The target is an N-acetyltransferase from Actinomycetes.

Target sequence: MADTPQDTAGDGHVEVVDNPAERFYELRVDGEPAGVLVYESAGSRRVITHTVIQRGFQGRGLSGRLVRAALDDLRARHHTVTSYCEVVDRFIEAHPEYADLIDPEQPGAGHKGR

Starting antibody Fv, numbered sequentially along each chain: VH: QVQLQESGPGLVKPSETLSLTCTVSGFSVKNEFWHWVRQAPGKGLEWLGVIFNNINSWYNTPFTSRLTISVDTSKNQFSLKLSSVTAADTAVYYCARTHRRALLHWGQGTLVTVSS VL: EIVLTQSPDFQSVTPKEKVTITCRASQSISRGLHWYQQKPDQSPKLLIKHASTLVSGIPSRFSGSGSGTDFTLTINSLEAEDAATYYCQQSESNPMTFGQGTKLEIK

Predicted structure:
Amino acid sequence: MADTPQDTAGDGHVEVVDNPAERFYELRVDGEPAGVLVYESAGSRRVITHTVIQRGFQGRGLSGRLVRAALDDLRARHHTVTSYCEVVDRFIEAHPEYADLIDPEQPGAGHKGR
Amino acid sequence: QVQLQESGPGLVKPSETLSLTCTVSGFSVKNEFWHWVRQAPGKGLEWLGVIFNNINSWYNTPFTSRLTISVDTSKNQFSLKLSSVTAADTAVYYCARTHRRALLHWGQGTLVTVSS
Amino acid sequence: EIVLTQSPDFQSVTPKEKVTITCRASQSISRGLHWYQQKPDQSPKLLIKHASTLVSGIPSRFSGSGSGTDFTLTINSLEAEDAATYYCQQSESNPMTFGQGTKLEIK
Repeated sequence: MADTPQDTAGDGHVEVVDNPAERFYELRVDGEPAGVLVYESAGSRRVITHTVIQRGFQGRGLSGRLVRAALDDLRARHHTVTSYCEVVDRFIEAHPEYADLIDPEQPGAGHKGR
Repeated sequence: QVQLQESGPGLVKPSETLSLTCTVSGFSVKNEFWHWVRQAPGKGLEWLGVIFNNINSWYNTPFTSRLTISVDTSKNQFSLKLSSVTAADTAVYYCARTHRRALLHWGQGTLVTVSS
Repeated sequence: EIVLTQSPDFQSVTPKEKVTITCRASQSISRGLHWYQQKPDQSPKLLIKHASTLVSGIPSRFSGSGSGTDFTLTINSLEAEDAATYYCQQSESNPMTFGQGTKLEIK
């Protein structure tokens, strides 16, 4: 999913911004809301539950861009991730350099703790 | 404390639209995933669909042409409309809220009977 | 669509016995499997989430296990109030689906 060939052409300007008050990262295309990555905070741990791309924006590789930007920001802020989100799990499987973000004690539904 | 309460007519005529509302208290409907589940008398649970705000929803395959779920943030409610009902739509209807992908909070359920 | 098949459909049990209910998924759902109890004329109640995590307030005689396609709900020492119908449910892929249910009755 994260590696679709449609992720660059015709998509306009893509921004991803953390919105802690609404508990999601939001992806916008040319200023228009196009998707969210929904989370809950548990101290320094972020519990990701859903990645949602609006119907008019689906099929353009935007979910992968949203997940990548969110995980990069979480790494920069030294957060760990608990994942109950299939989209995030598949992204990390395809991009193992993000596997170290998964919280070792609370990894989520697709993982076992170590 | 989170509470969900279903409301709406208990009797609907065939071919008409079944319309139900779930009133949420103790929690905001905004930025949450809200579900409808039904159970025909003596039968199992059947997931109908989910909504996240008024811009993303997923309906179970048999219902994609007849079902609409919507959210009213001003009243802190979400609703279900099921068009063209038949006797097969007679069921107890539950609203529910996801917590970490599991359905933790449930309404009491309301029986809707489809009969002429 | 992911089909969940429970076994058995029905079981008549004696108090204090151990009860095992299974749920088999038509494809892997990792640990995205949850268990619910429904007593007559009541809404479903979440017991176990993510295959094995006991929900706060649920008696410790309930436990869950499994991953992938095969899951088990265990009641270690059945109490009379455990007479109910039990459902498994997957949240890994939409549409969310339920098993057909397992009804437990007291002998």

All structures and effects on binding described here come from computation, not from measurement.

## Variant 1: VH R101Y

VH R101, in CDR-H3, hydrogen-bonds to target H50 and the T49 backbone, and rests against target H50 and Y84. Changing it to tyrosine gives a large predicted loss, so the starting design remains the running best. The variant has no reliable bound model. A rigid, neutral ring probably cannot reproduce arginine's reach and hydrogen bonding.

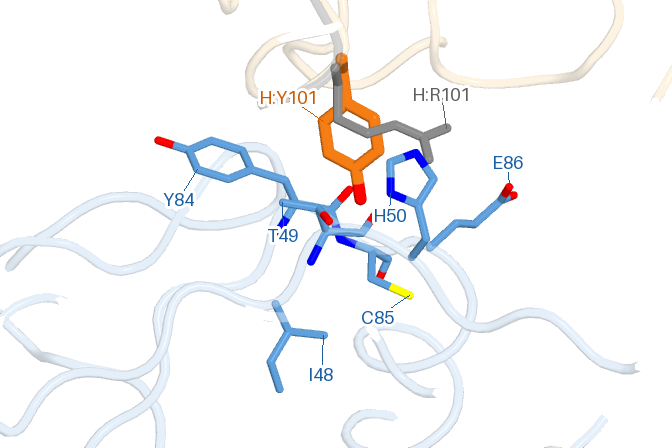
VH R101Y with target T49, H50, Y84 and E86, showing the old side chain in gray, the new one in orange and target residues in blue. Each close-up shows one of several predicted models, with close polar atoms joined by dashes; only those that persist from model to model count as bonds in the text.

## Variant 2: VL G32Y

Tyrosine replaces a CDR-L1 glycine that has no consistent contact with the target. The predicted gain is large, and this variant becomes the running best.

VL Y32 lies against target Y84 and A109 and hydrogen-bonds to target D89 and the backbone of C85 and E86. Its neighbor VL R31 gains hydrogen bonds to the target backbone at G108 and A109. VH R101 loses its hydrogen bond to target H50 but forms a salt bridge with target E86. The tyrosine likely fills unused space, with its ring supplying packing and its hydroxyl suiting the polar groups nearby.

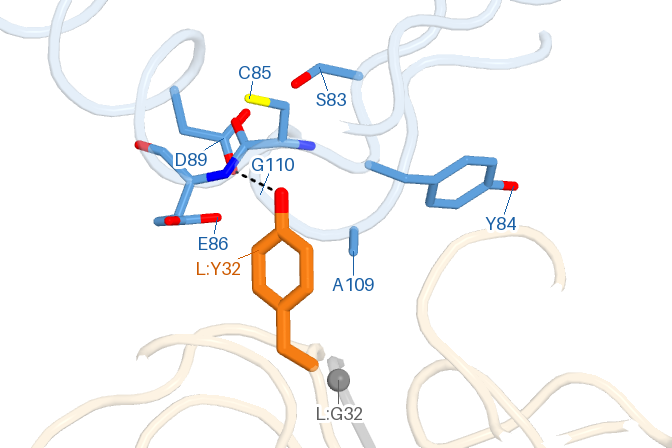
VL G32Y with target Y84, C85, E86, D89 and A109.

## Variant 3: VH H99E

VH H99 in CDR-H3 only grazes target E40. Glutamate here is expected to hurt badly, and the change is dropped. No dependable binding geometry emerges, though repulsion between the new carboxylate and target E40 is a plausible cause.

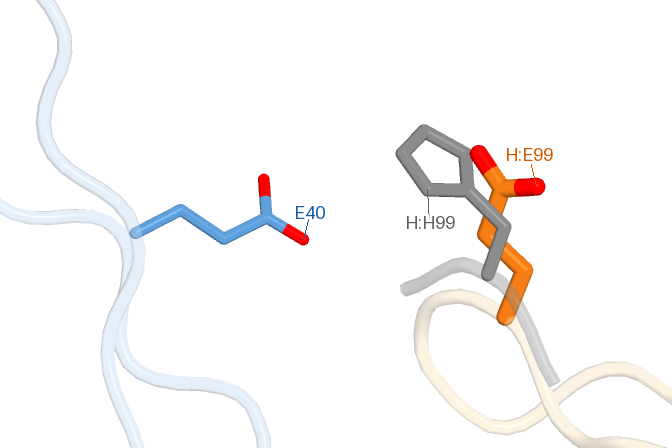
VH H99E with target E40.

## Variant 4: VH R100S

This change puts serine in place of a CDR-H3 arginine that forms a salt bridge with target E40 and leans on target V47 and Y84. The result is a large predicted loss, and arginine stays. The antibody is modelled in a different orientation, where VH S100 touches and hydrogen-bonds to target E32 and also bonds to the target P33 backbone. Removing both the charge and the long side chain appears to release an anchor for the original site.

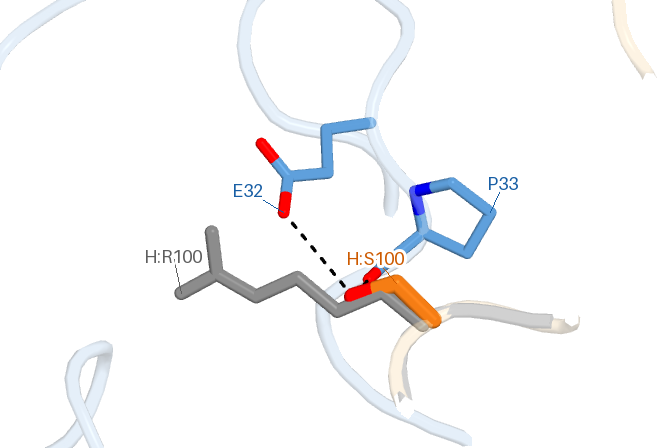
VH R100S with target E32 and P33.

## Variant 5: VH E32D

VH E32 in CDR-H1 makes a salt bridge with target R23, and aspartate offers the same charge on a side chain one carbon shorter. A large loss is predicted against the running best, which keeps glutamate. The variant cannot be placed on the target with confidence. The salt bridge may depend on reach as well as charge.

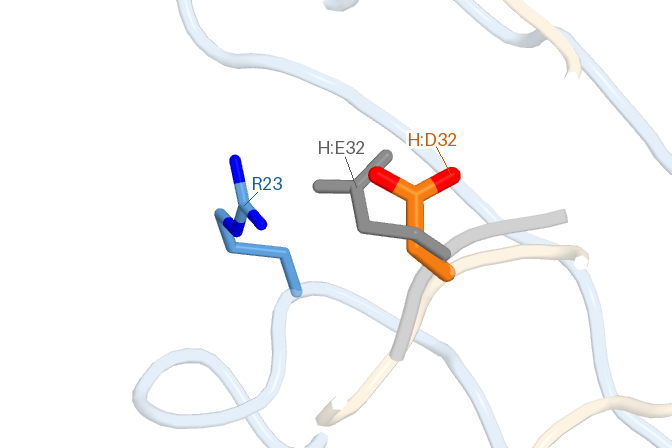
VH E32D with target R23.

## Variant 6: VH R101N

In the running best, VH R101 hydrogen-bonds to the target backbone at T49 and Y84, contacts target H50 and Y84, and pairs with target E86. Asparagine is expected to hurt greatly and is not kept. Only the hydrogen bond to the target Y84 backbone survives. Together with the tyrosine variant, this suggests that the site favors arginine's combination of length, charge and several hydrogen-bond donors.

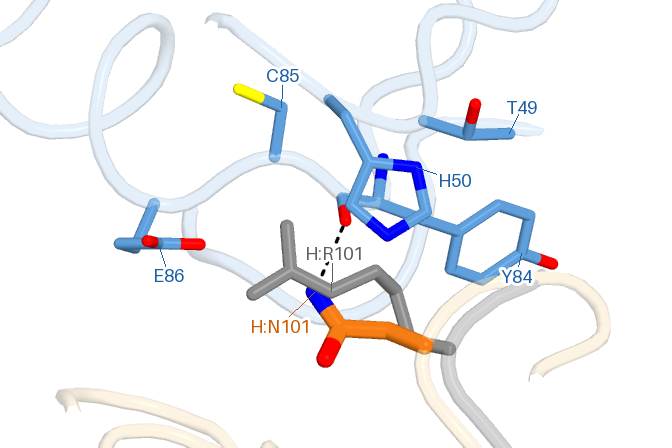
VH R101N with target T49, H50, Y84 and E86.

## Variant 7: VH F33V

Valine replaces the CDR-H1 phenylalanine that sits against target V38, H50 and V52. This brings a large predicted loss, leaving the running best as it is. There is no trustworthy complex to inspect, but valine, although hydrophobic, is probably too short to span these residues.

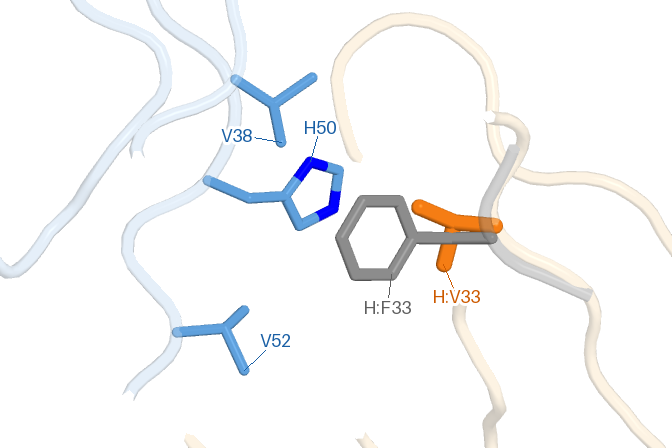
VH F33V with target V38, H50 and V52.

## Variant 8: VH F52Y

VH F52 in CDR-H2 rests on target V36 and V38, and tyrosine adds just a hydroxyl to its ring. The change is expected to hurt severely, so phenylalanine remains. The variant's position on the target is uncertain. Beside the valines, the hydroxyl may be crowded or buried without a hydrogen-bond partner.

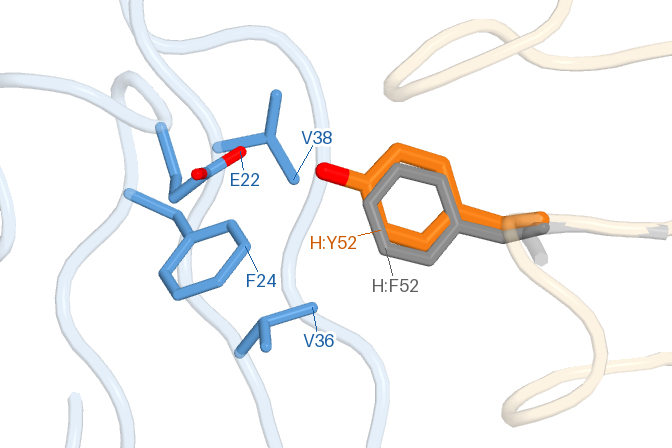
VH F52Y with target E22, F24, V36 and V38.

## Variant 9: VL S30Q

VL S30 in CDR-L1, which lightly brushes target A109 and G110, becomes glutamine. The predicted loss is large, and serine is retained. No convincing bound arrangement is found, and the faint original contacts do not explain so strong an effect. There may be little room for a longer side chain beside this target loop.

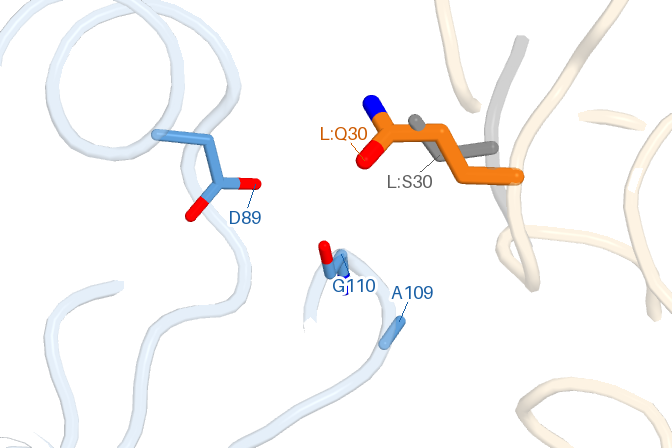
VL S30Q with target D89, A109 and G110.

## Variant 10: VH T98D

Aspartate replaces a CDR-H3 threonine that makes only marginal contact with target H50. It is expected to help, and joins VL G32Y in the running best. VH D98 hydrogen-bonds to target H50, while VH R100 adds packing against target E40 and T49. The carboxylate is likely a better partner for the histidine ring, and it may also help settle the loop against the target.

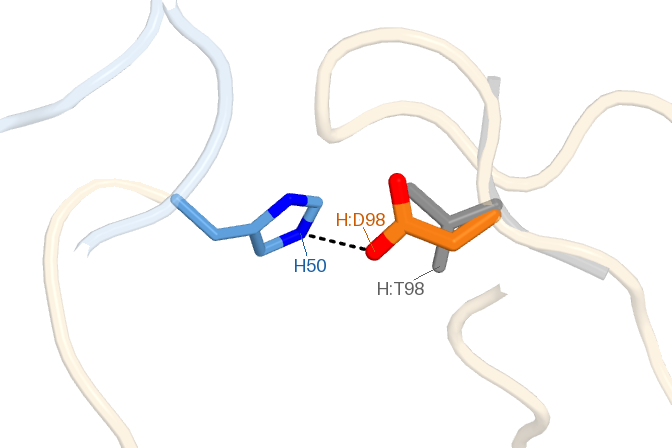
VH T98D with target H50.

## Variant 11: VH F33Y

This change adds a hydroxyl to the VH F33 ring, which covers target V38, H50 and V52. A large predicted loss follows, and the variant is set aside. It yields no reliable placement on the target. An aromatic ring alone seems insufficient here, perhaps because the patch cannot accommodate a longer, polar tip.

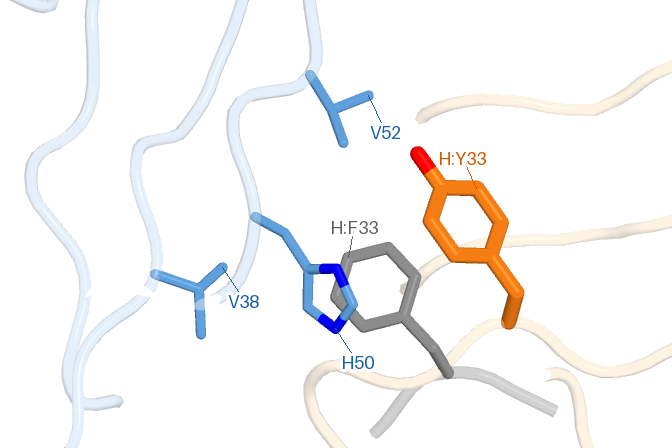
VH F33Y with target V38, H50 and V52.

## Variant 12: VL E92Y

In the running best, VL E92 of CDR-L3 touches target E86 and forms a salt bridge with target R90. Tyrosine leaves predicted binding essentially unchanged and is not carried forward. It keeps the contact with target E86 but gives up the salt bridge. Removing a negative charge near target E86 may offset that cost.

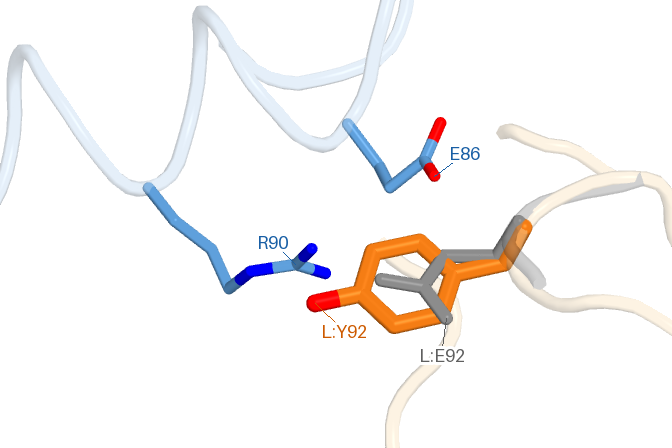
VL E92Y with target E86 and R90.

## Variant 13: VH F33T

Small, polar threonine takes the place of VH F33, the ring lying across target V38, H50 and V52. This is expected to hurt substantially, and the running best stands. Of those partners, VH T33 reaches only H50.

The hydrogen bonds from VH N56 to the target I53 backbone and from VH D98 to target H50 also disappear, as does the packing of VH R100 against target E40. VL H50 does pick up a contact with target A109. With valine and tyrosine also disfavored, phenylalanine seems to provide a close nonpolar fit that supports the surrounding contacts.

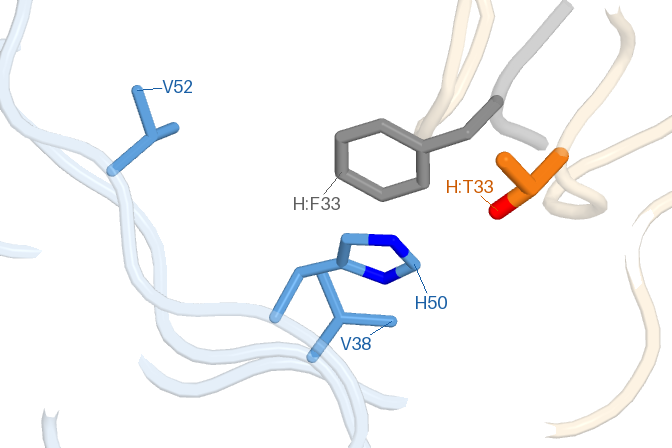
VH F33T with target V38, H50 and V52.

## Variant 14: VH N56W

VH N56 in CDR-H2 lies against target V52 and hydrogen-bonds to the target I53 backbone. Tryptophan gives a predicted gain and enters the running best. VH W56 still contacts target V52 but lacks the hydrogen bond, so the contacts alone do not explain the gain. Its broad ring may bury more nonpolar surface.

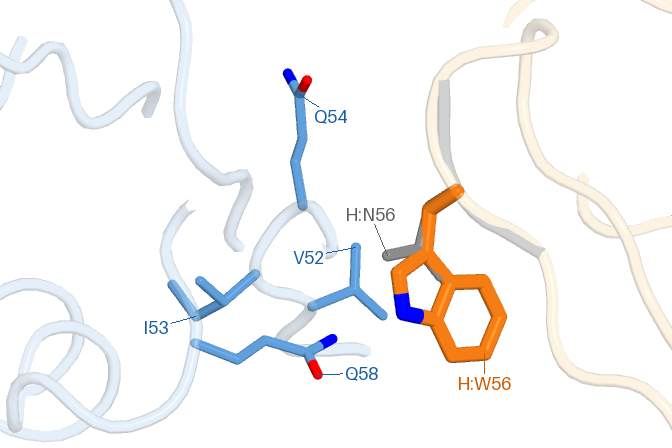
VH N56W with target V52, I53, Q54 and Q58.

## Variant 15: VH N31V

Valine replaces the CDR-H1 asparagine that hydrogen-bonds to both the side chain and backbone of target E22. The outcome is a predicted loss, so asparagine stays. VH V31 has no lasting target contact, and VH F33 loses touch with target V52. VH W56 gains a hydrogen bond to the target I53 backbone and VL H50 meets target A109, but these apparently do not make up for the missing bonds to target E22.

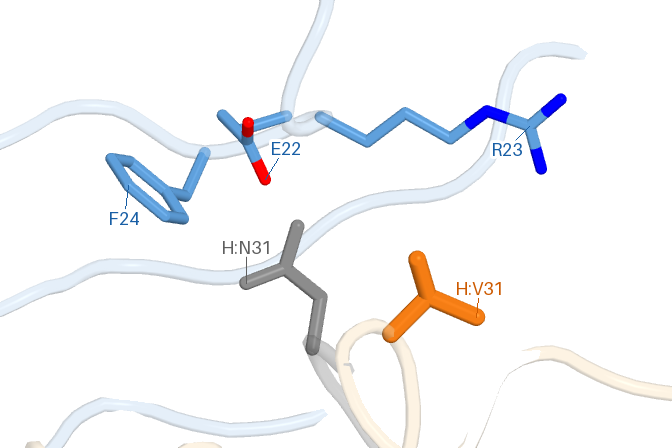
VH N31V with target E22, R23 and F24.

## The overall best

The best design carries VL G32Y, VH T98D and VH N56W. It shows a large predicted gain over the start, and its interface is modelled with confidence.

Final sequence: VH: QVQLQESGPGLVKPSETLSLTCTVSGFSVKNEFWHWVRQAPGKGLEWLGVIFNNIWSWYNTPFTSRLTISVDTSKNQFSLKLSSVTAADTAVYYCARDHRRALLHWGQGTLVTVSS VL: EIVLTQSPDFQSVTPKEKVTITCRASQSISRYLHWYQQKPDQSPKLLIKHASTLVSGIPSRFSGSGSGTDFTLTINSLEAEDAATYYCQQSESNPMTFGQGTKLEIK

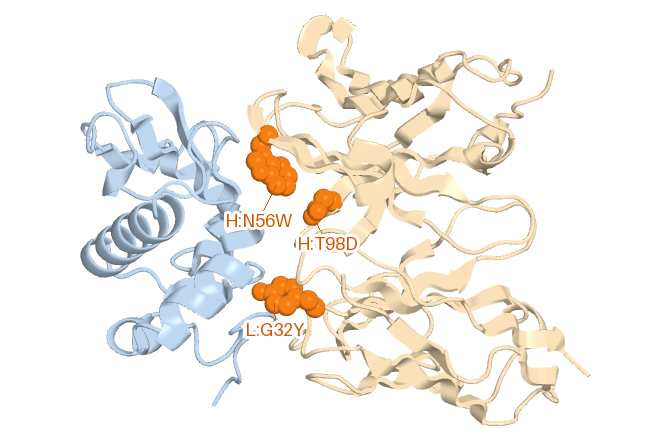
The final complex, with the target in pale blue, the binder in pale orange and the side chains that differ from the start as orange spheres.

## What this target wants from a binder

The predictions favor long, positive side chains in CDR-H3: VH R100 for target E40, and VH R101 for target E86 and the nearby backbone. Alongside them, VH D98 offers a hydrogen-bond acceptor to target H50. In CDR-H1, they favor polar VH N31 for target E22 and the full length of VH E32 for target R23.

The preferred aromatic residue depends on its surroundings. Phenylalanines at VH 33 and 52 and tryptophan at VH 56 suit the nonpolar surface around target V36, V38 and V52. Tyrosine at VL 32, the largest single predicted gain, suits a site that offers both packing at target Y84 and A109 and hydrogen bonds at target C85, E86 and D89. VL 92 accepts glutamate or tyrosine about equally.

The predictions argue against replacing either of those arginines, adding a hydroxyl to either phenylalanine, shortening VH E32 or VH F33, or putting valine at VH 31. Light contact does not guarantee tolerance either: glutamate at VH 99 and glutamine at VL 30 are both expected to hurt greatly.